Biochemist: The target is a calcium-binding protein from Streptomyces, or possibly one domain of it: MDVAAYGKDYDFYGDDAYSVVKIQRAARLTVKASPNPVKKGKALTVTGGLTRADWNTQKYAGYSGQSVKLQFRKIGTSTYTTVKTVKSASAGALKAAVTASVDGYWRWSYAGNSTTGTVKTAGTYIDVK

The starting design is a 63-residue minibinder: GLEITVIFDELGRVERIEPDYDKNDLFIKRILPDIEKEGRKMRVHVDKKNGTYSFPPNLPFLQ

Where does it sit?

Structural biologist: All structures and binding effects here are computed, not measured. The binder's first strand pairs with the target's backbone from Val20 to Ala26. Binder Ile4, Phe8 and Phe55 cover a hydrophobic patch formed by target Val21, Ile23 and Trp55, while the loop after that strand reaches target Gln58 to Tyr60.

Biochemist: What does p.Pro57His/p.Asn58His do in the binder's fourth strand?

Structural biologist: It is predicted to improve binding and becomes the working design. The binder shifts, but neither position has a lasting target contact before or after, so contacts don't explain the gain. Replacing proline frees a backbone NH, which may suit a strand.

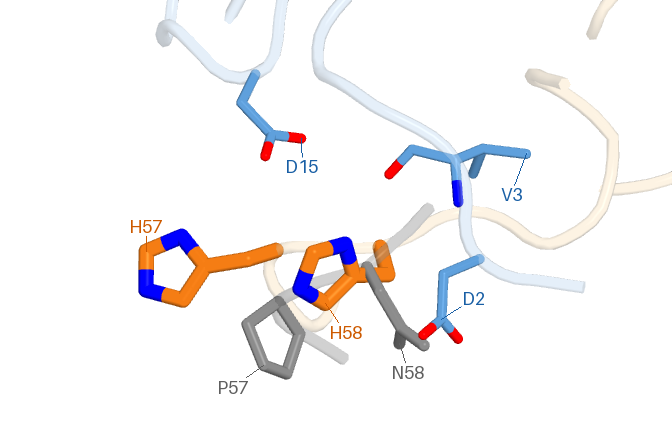
The p.Pro57His/p.Asn58His substitutions with the old binder laid onto the new pose, showing old side chains in gray, new ones in orange and target Asp2, Val3 and Asp15 in blue. Throughout, dashed lines are the polar contacts of just the one model drawn; the text counts only contacts that most of the models share.

Biochemist: How does p.Glu10Gly/p.Leu26Arg compare?

Structural biologist: Predicted affinity falls, so neither is kept. In the binder's loop, Glu10 lies against target Ala53, Gln58, Lys59 and Tyr60, hydrogen bonding to the tyrosine. Glycine makes only a backbone hydrogen bond to that residue, and the pose moves. Arg26, in the binder's helix, just grazes target Tyr13. Lost loop packing is a plausible cause.

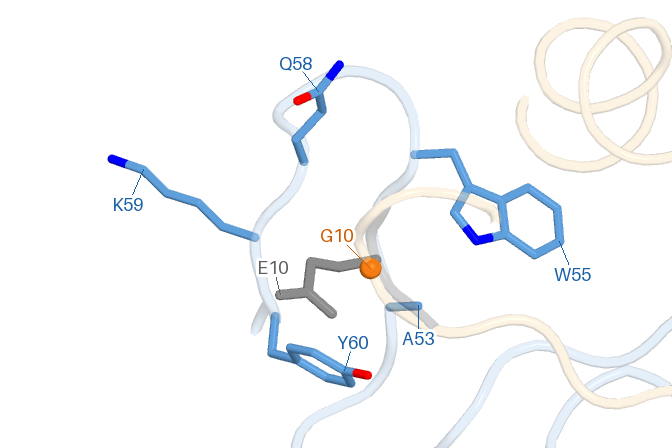
The p.Glu10Gly substitution beside target Ala53, Trp55, Gln58, Lys59 and Tyr60.

Biochemist: What about p.Phe8Gln/p.Phe55Thr?

Structural biologist: That design is expected to be a much weaker binder. Binder Phe8, in the first strand, rests on target Ile23 and Trp55, while binder Phe55, in the fourth, covers target Val21 and Ile23. The variant cannot be placed reliably. Smaller, polar side chains probably cover this patch poorly, though I can't apportion the loss.

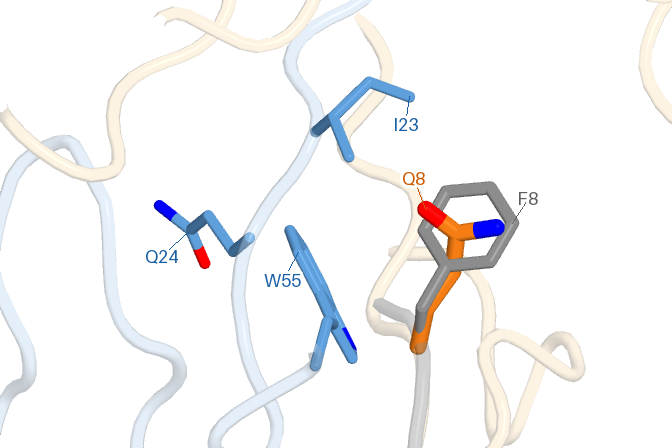
The p.Phe8Gln substitution with target Ile23, Gln24 and Trp55.

Biochemist: And p.Ile4Leu/p.Phe55Leu?

Structural biologist: Predicted affinity falls sharply. Both original residues touch target Val21 and pair with the target's backbone, but no dependable pose emerges with the leucines. Hydrophobicity alone seems insufficient: leucine lacks both isoleucine's strand-favoring beta branch and phenylalanine's broad ring.

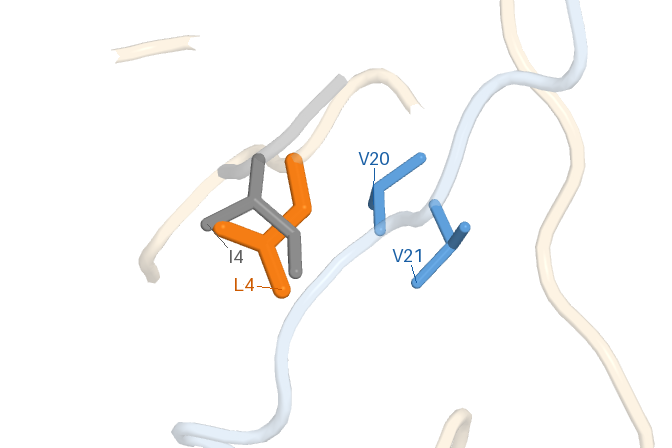
The p.Ile4Leu substitution next to target Val20 and Val21.

Biochemist: What happens with p.Glu3Trp/p.Arg30Phe?

Structural biologist: The pair is predicted to impair binding severely. Glu3, in the binder's first strand, touches target Val20 and forms a salt bridge with target Lys22; Arg30, in the binder's helix, has no persistent partner. The new pose is too uncertain to read. Tryptophan may be too bulky here, or the helix substitution may disturb the fold.

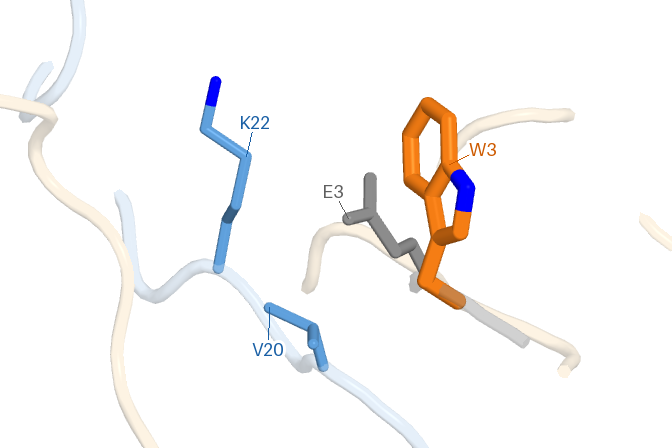
The p.Glu3Trp substitution with target Val20 and Lys22.

Biochemist: How does p.Phe55Val/p.Phe61Gln fare?

Structural biologist: A far weaker binder is expected. It loses the ring over target Val21 and Ile23, and its placement becomes unreliable. Binder Phe61 sits in a loop without steadily touching the target, but might support the binder's own structure, so either substitution could be responsible.

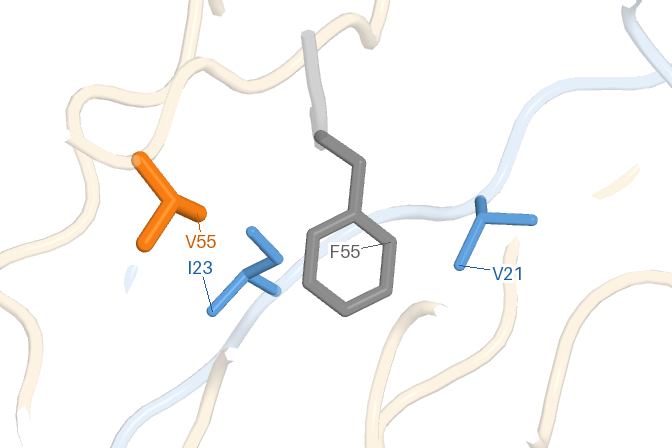
The p.Phe55Val substitution near target Val21 and Ile23, with the variant laid onto the earlier pose.

Biochemist: What of p.Val44Ile/p.His58Asn?

Structural biologist: Predicted affinity falls. This enlarges a binder loop residue and restores the fourth strand's original asparagine. The pose changes, yet neither position holds a target contact in either design, leaving the loss unexplained.

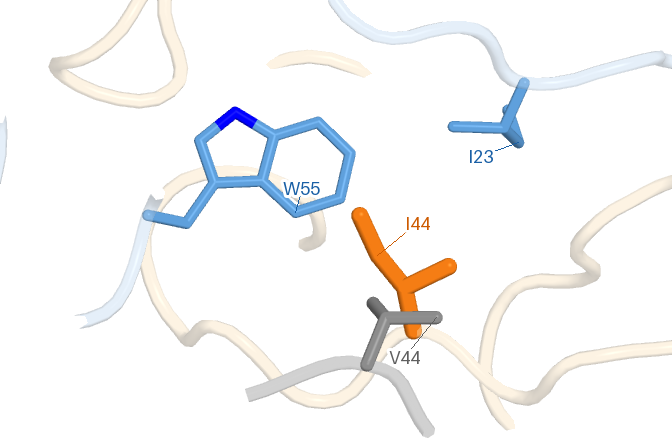
The p.Val44Ile substitution near target Ile23 and Trp55, with the old binder laid onto the new pose.

Biochemist: And p.Glu15Val/p.Met42Arg?

Structural biologist: It is predicted to impair binding, so the working design still carries only the two histidine substitutions. Glu15, in the binder's second strand, forms a salt bridge with target Arg28, and Met42, in a binder loop, leans on target Ile23. The variant has no trustworthy pose, but removing a charge pair and putting a charge beside a hydrophobic patch could both cost something.

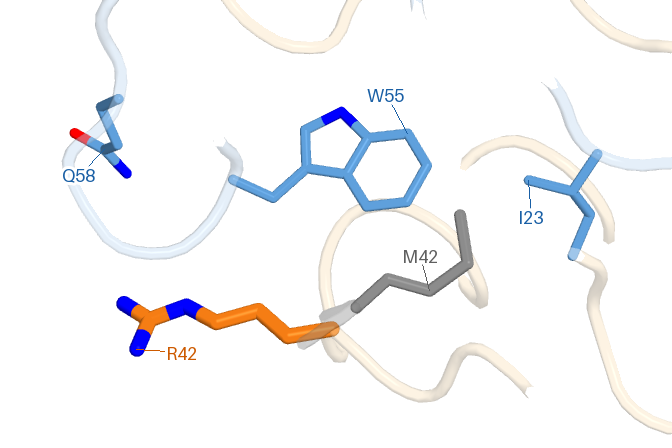
The p.Met42Arg substitution near target Ile23, Trp55 and Gln58, with the variant laid onto the earlier pose.

Biochemist: What about p.Glu3Leu/p.Thr52Glu/p.Pro56His?

Structural biologist: Predicted affinity rises greatly, and all three enter the working design. Binder Leu3 gives up the salt bridge and lies against target Val20 and Lys22, presumably using lysine's hydrocarbon stem. In the fourth strand, binder His56 meets target Ala4 where proline had no stable contact, while position 52 has none before or after.

The pose also shifts: binder Tyr53 pairs with the backbone of target Gly7, binder Phe55 reaches target Val3, and binder Ile28 meets target Tyr18. Removing proline may help the fourth strand align with the target's N-terminal strand, though no substitution is isolated.

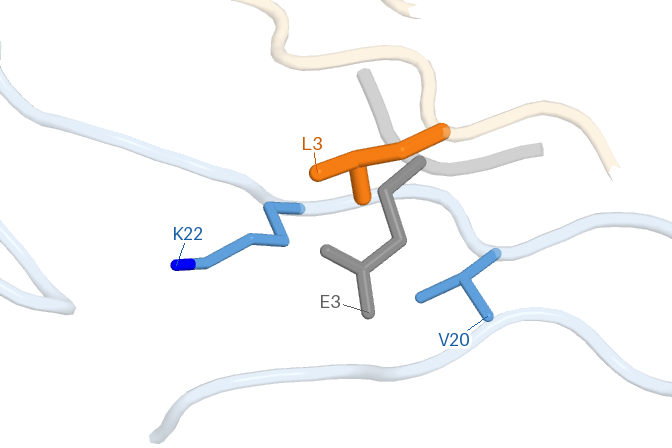
The p.Glu3Leu substitution with target Val20 and Lys22.

Biochemist: What does p.Asp25Tyr/p.Tyr53Phe do?

Structural biologist: It is predicted to impair binding greatly. Binder Tyr53 nestles against target Gly7, Lys8, Asp9 and Trp55 and hydrogen bonds to the backbone of target Asp9 and Tyr10. Phenylalanine, lacking the hydroxyl, sits by target Ile23, Trp55 and Thr115 in an altered pose. That suggests the hydroxyl anchors the strand, but replacing the binder's loop residue Asp25 also removes a hydrogen bond to target Tyr18.

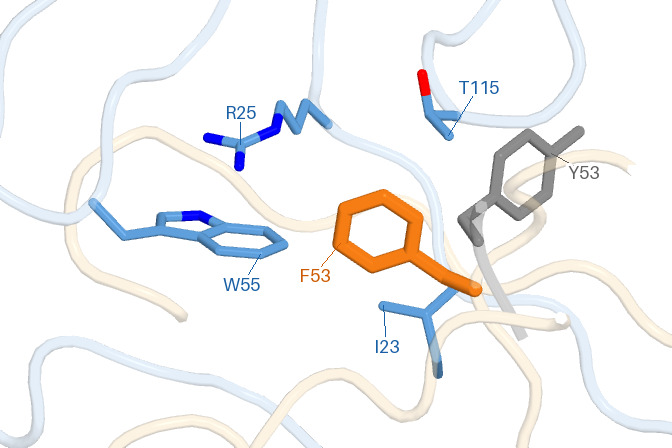
The p.Tyr53Phe substitution among target Ile23, Arg25, Trp55 and Thr115, with the old binder laid onto the new pose.

Biochemist: And p.Leu3Glu/p.Phe55Val?

Structural biologist: Predicted affinity falls steeply. Binder Glu3 regains its salt bridge with target Lys22, but binder Val55 keeps neither phenylalanine's contacts with target Val3 and Ile23 nor its backbone bond to target Ala5. The binder moves, and its Val46 leaves target Trp55 and Asn56. The salt bridge apparently cannot make up for those losses.

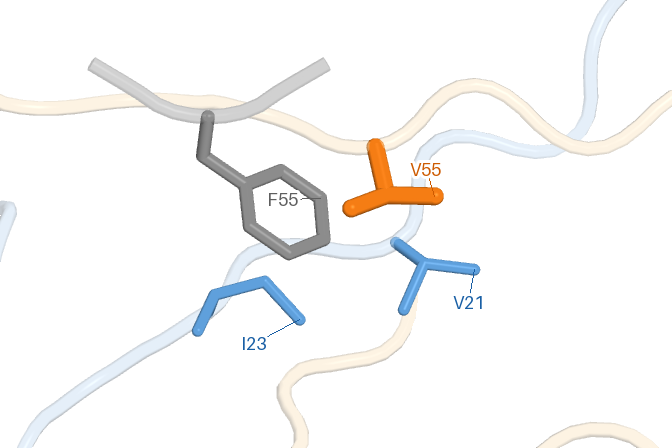
The p.Phe55Val substitution near target Val21 and Ile23, with the old binder laid onto the new pose.

Biochemist: How about p.Thr5Phe/p.Leu11Val?

Structural biologist: This is expected to be a much weaker binder. Position 5 in the binder's first strand still touches target Lys22 and Gln24, and loop position 11 still touches target Gln58, so local contacts explain little. The cost may lie in a shift that separates binder Ile28, Val44 and Val46 from target Tyr18, Trp55 and Asn56, respectively.

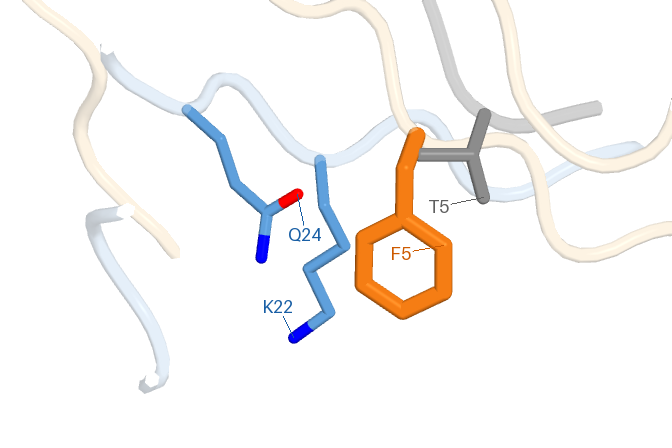
The p.Thr5Phe substitution beside target Lys22 and Gln24.

Biochemist: What follows from p.Glu18Ser/p.Val46Pro/p.His58Asn?

Structural biologist: A large fall in predicted affinity. Pro46, in the binder's third strand, retains valine's contact with target Asn56 but loses target Trp55. Binder Asn58 only brushes target Asp2, where histidine makes a hydrogen bond, and binder Ser18 loses a faint contact with target Thr118. The rearranged pose gains contacts at target Met1, Val3 and Ile23 but loses backbone pairing with target Tyr18. Proline may distort its strand, though the other substitutions could contribute.

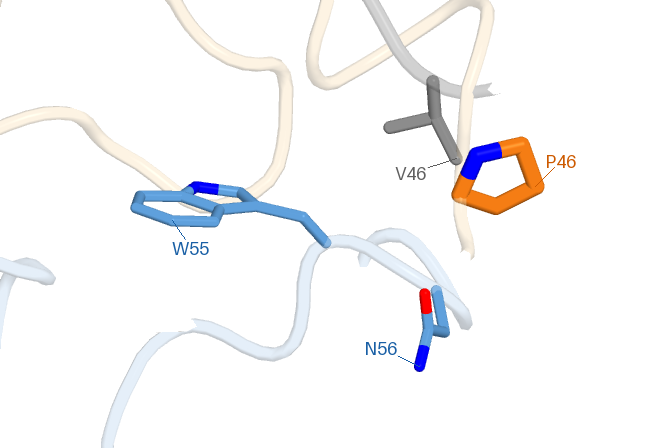
The p.Val46Pro substitution with target Trp55 and Asn56.

Biochemist: And p.Asp25Ser/p.Tyr53Gln?

Structural biologist: They are predicted to impair binding, so the working design stands. Binder Ser25 loses the hydrogen bond to target Tyr18, and binder Gln53 merely skims target Ile23 in a shifted pose, without tyrosine's network. Neither a plain ring nor a flexible polar group seems to replace tyrosine, although both designs also remove binder Asp25.

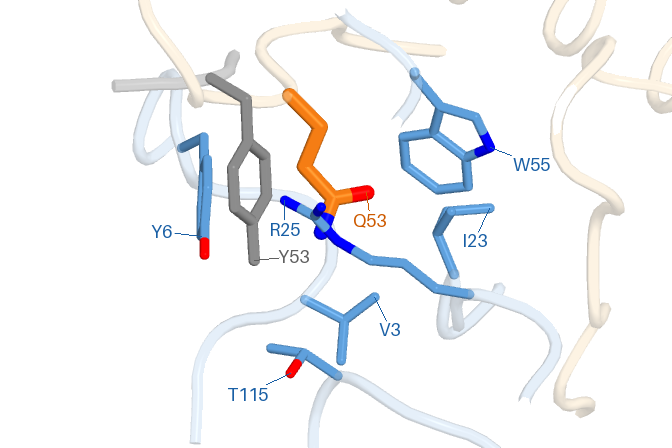
The p.Tyr53Gln substitution with target Val3, Tyr6, Ile23, Arg25, Trp55 and Thr115, the old binder laid onto the new pose.

Biochemist: How does p.Phe55Val/p.Leu59Phe fare?

Structural biologist: It is expected to be a stronger binder and becomes the working design. Binder Val55 keeps the backbone bond to target Ala5 and the contact with target Ile23, but gives up target Val3. Further along the strand, binder Phe59 preserves leucine's backbone bond to target Met1 and adds packing against target Met1 and Val3. The new ring may compensate for the old one, which would fit the predicted losses in designs that shrink position 55 without it. Those designs also carry other substitutions, however.

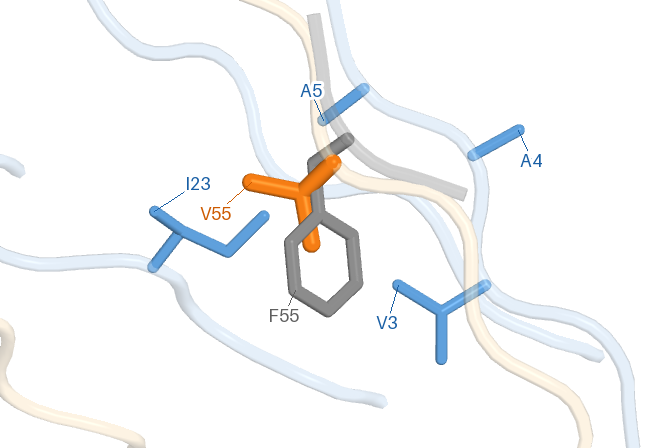
The p.Phe55Val substitution beside target Val3, Ala4, Ala5 and Ile23.

Biochemist: What about p.Leu3Ser/p.Ile4Ala/p.Phe8Leu?

Structural biologist: Predicted affinity falls sharply, and none is kept. Binder Ser3 loses target Lys22, binder Ala4 loses target Val21, and binder Leu8 still touches target Ile23 and Trp55. Positions 4 and 8 keep their backbone bonds, although binder Leu2 unpairs from target Tyr18. The first strand seems to need side-chain coverage as well as pairing.

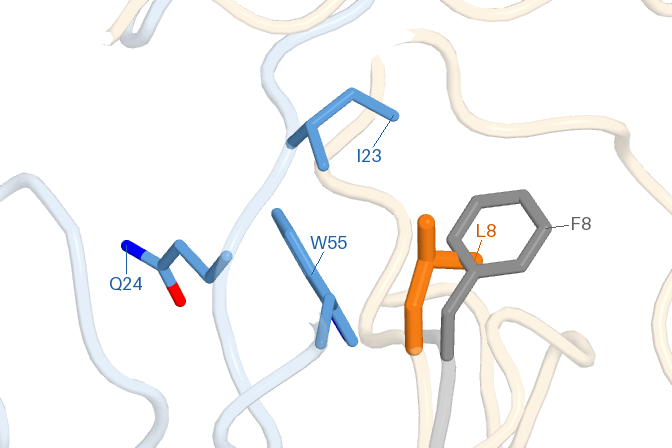
The p.Phe8Leu substitution with target Ile23, Gln24 and Trp55.

Biochemist: Which design is best overall?

Structural biologist: The one carrying p.Glu3Leu/p.Thr52Glu/p.Phe55Val/p.Pro56His/p.Pro57His/p.Asn58His/p.Leu59Phe. Its interface is confidently modelled, and its predicted affinity is far above the starting design's: GLLITVIFDELGRVERIEPDYDKNDLFIKRILPDIEKEGRKMRVHVDKKNGEYSVHHHFPFLQ

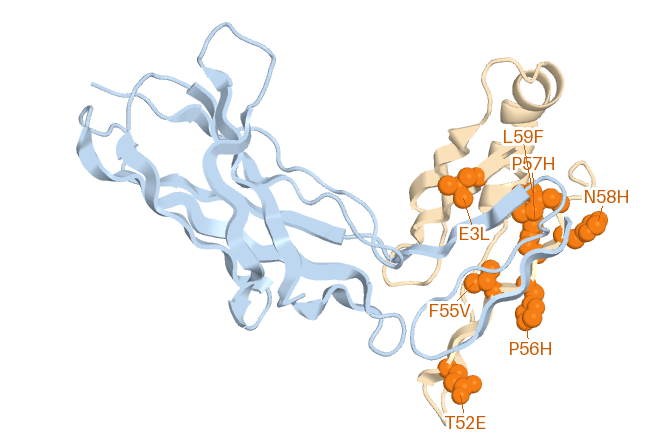
The whole final complex, with the target pale blue, the binder pale orange and side chains that differ from the start as orange spheres.

Biochemist: So what does this target want from a binder?

Structural biologist: The predictions favor backbone pairing along two target segments: Tyr18 to Ala26 with the binder's first strand, and Met1 to Gly7 with its fourth. On the first, they favor substantial hydrophobic side chains, with binder Leu3 over target Val20 and Lys22, binder Ile4 on target Val21, and binder Phe8 against target Ile23 and Trp55. On the fourth, they favor binder Tyr53 with both ring and hydroxyl, binder His58 hydrogen bonding to target Asp2, and a hydrophobic position 55, with a ring at 55 or 59 to cover target Val3.

Around that core, they favor keeping binder Glu10 by target Tyr60, binder Glu15 by target Arg28, and binder Val44 and Val46 on target Trp55. They disfavor prolines in the interface strands, trimming the first strand's hydrophobic residues, large aromatics at binder positions 3 and 5, and added charge beside target Ile23. Since the substitutions come in groups, each single-position preference remains an inference.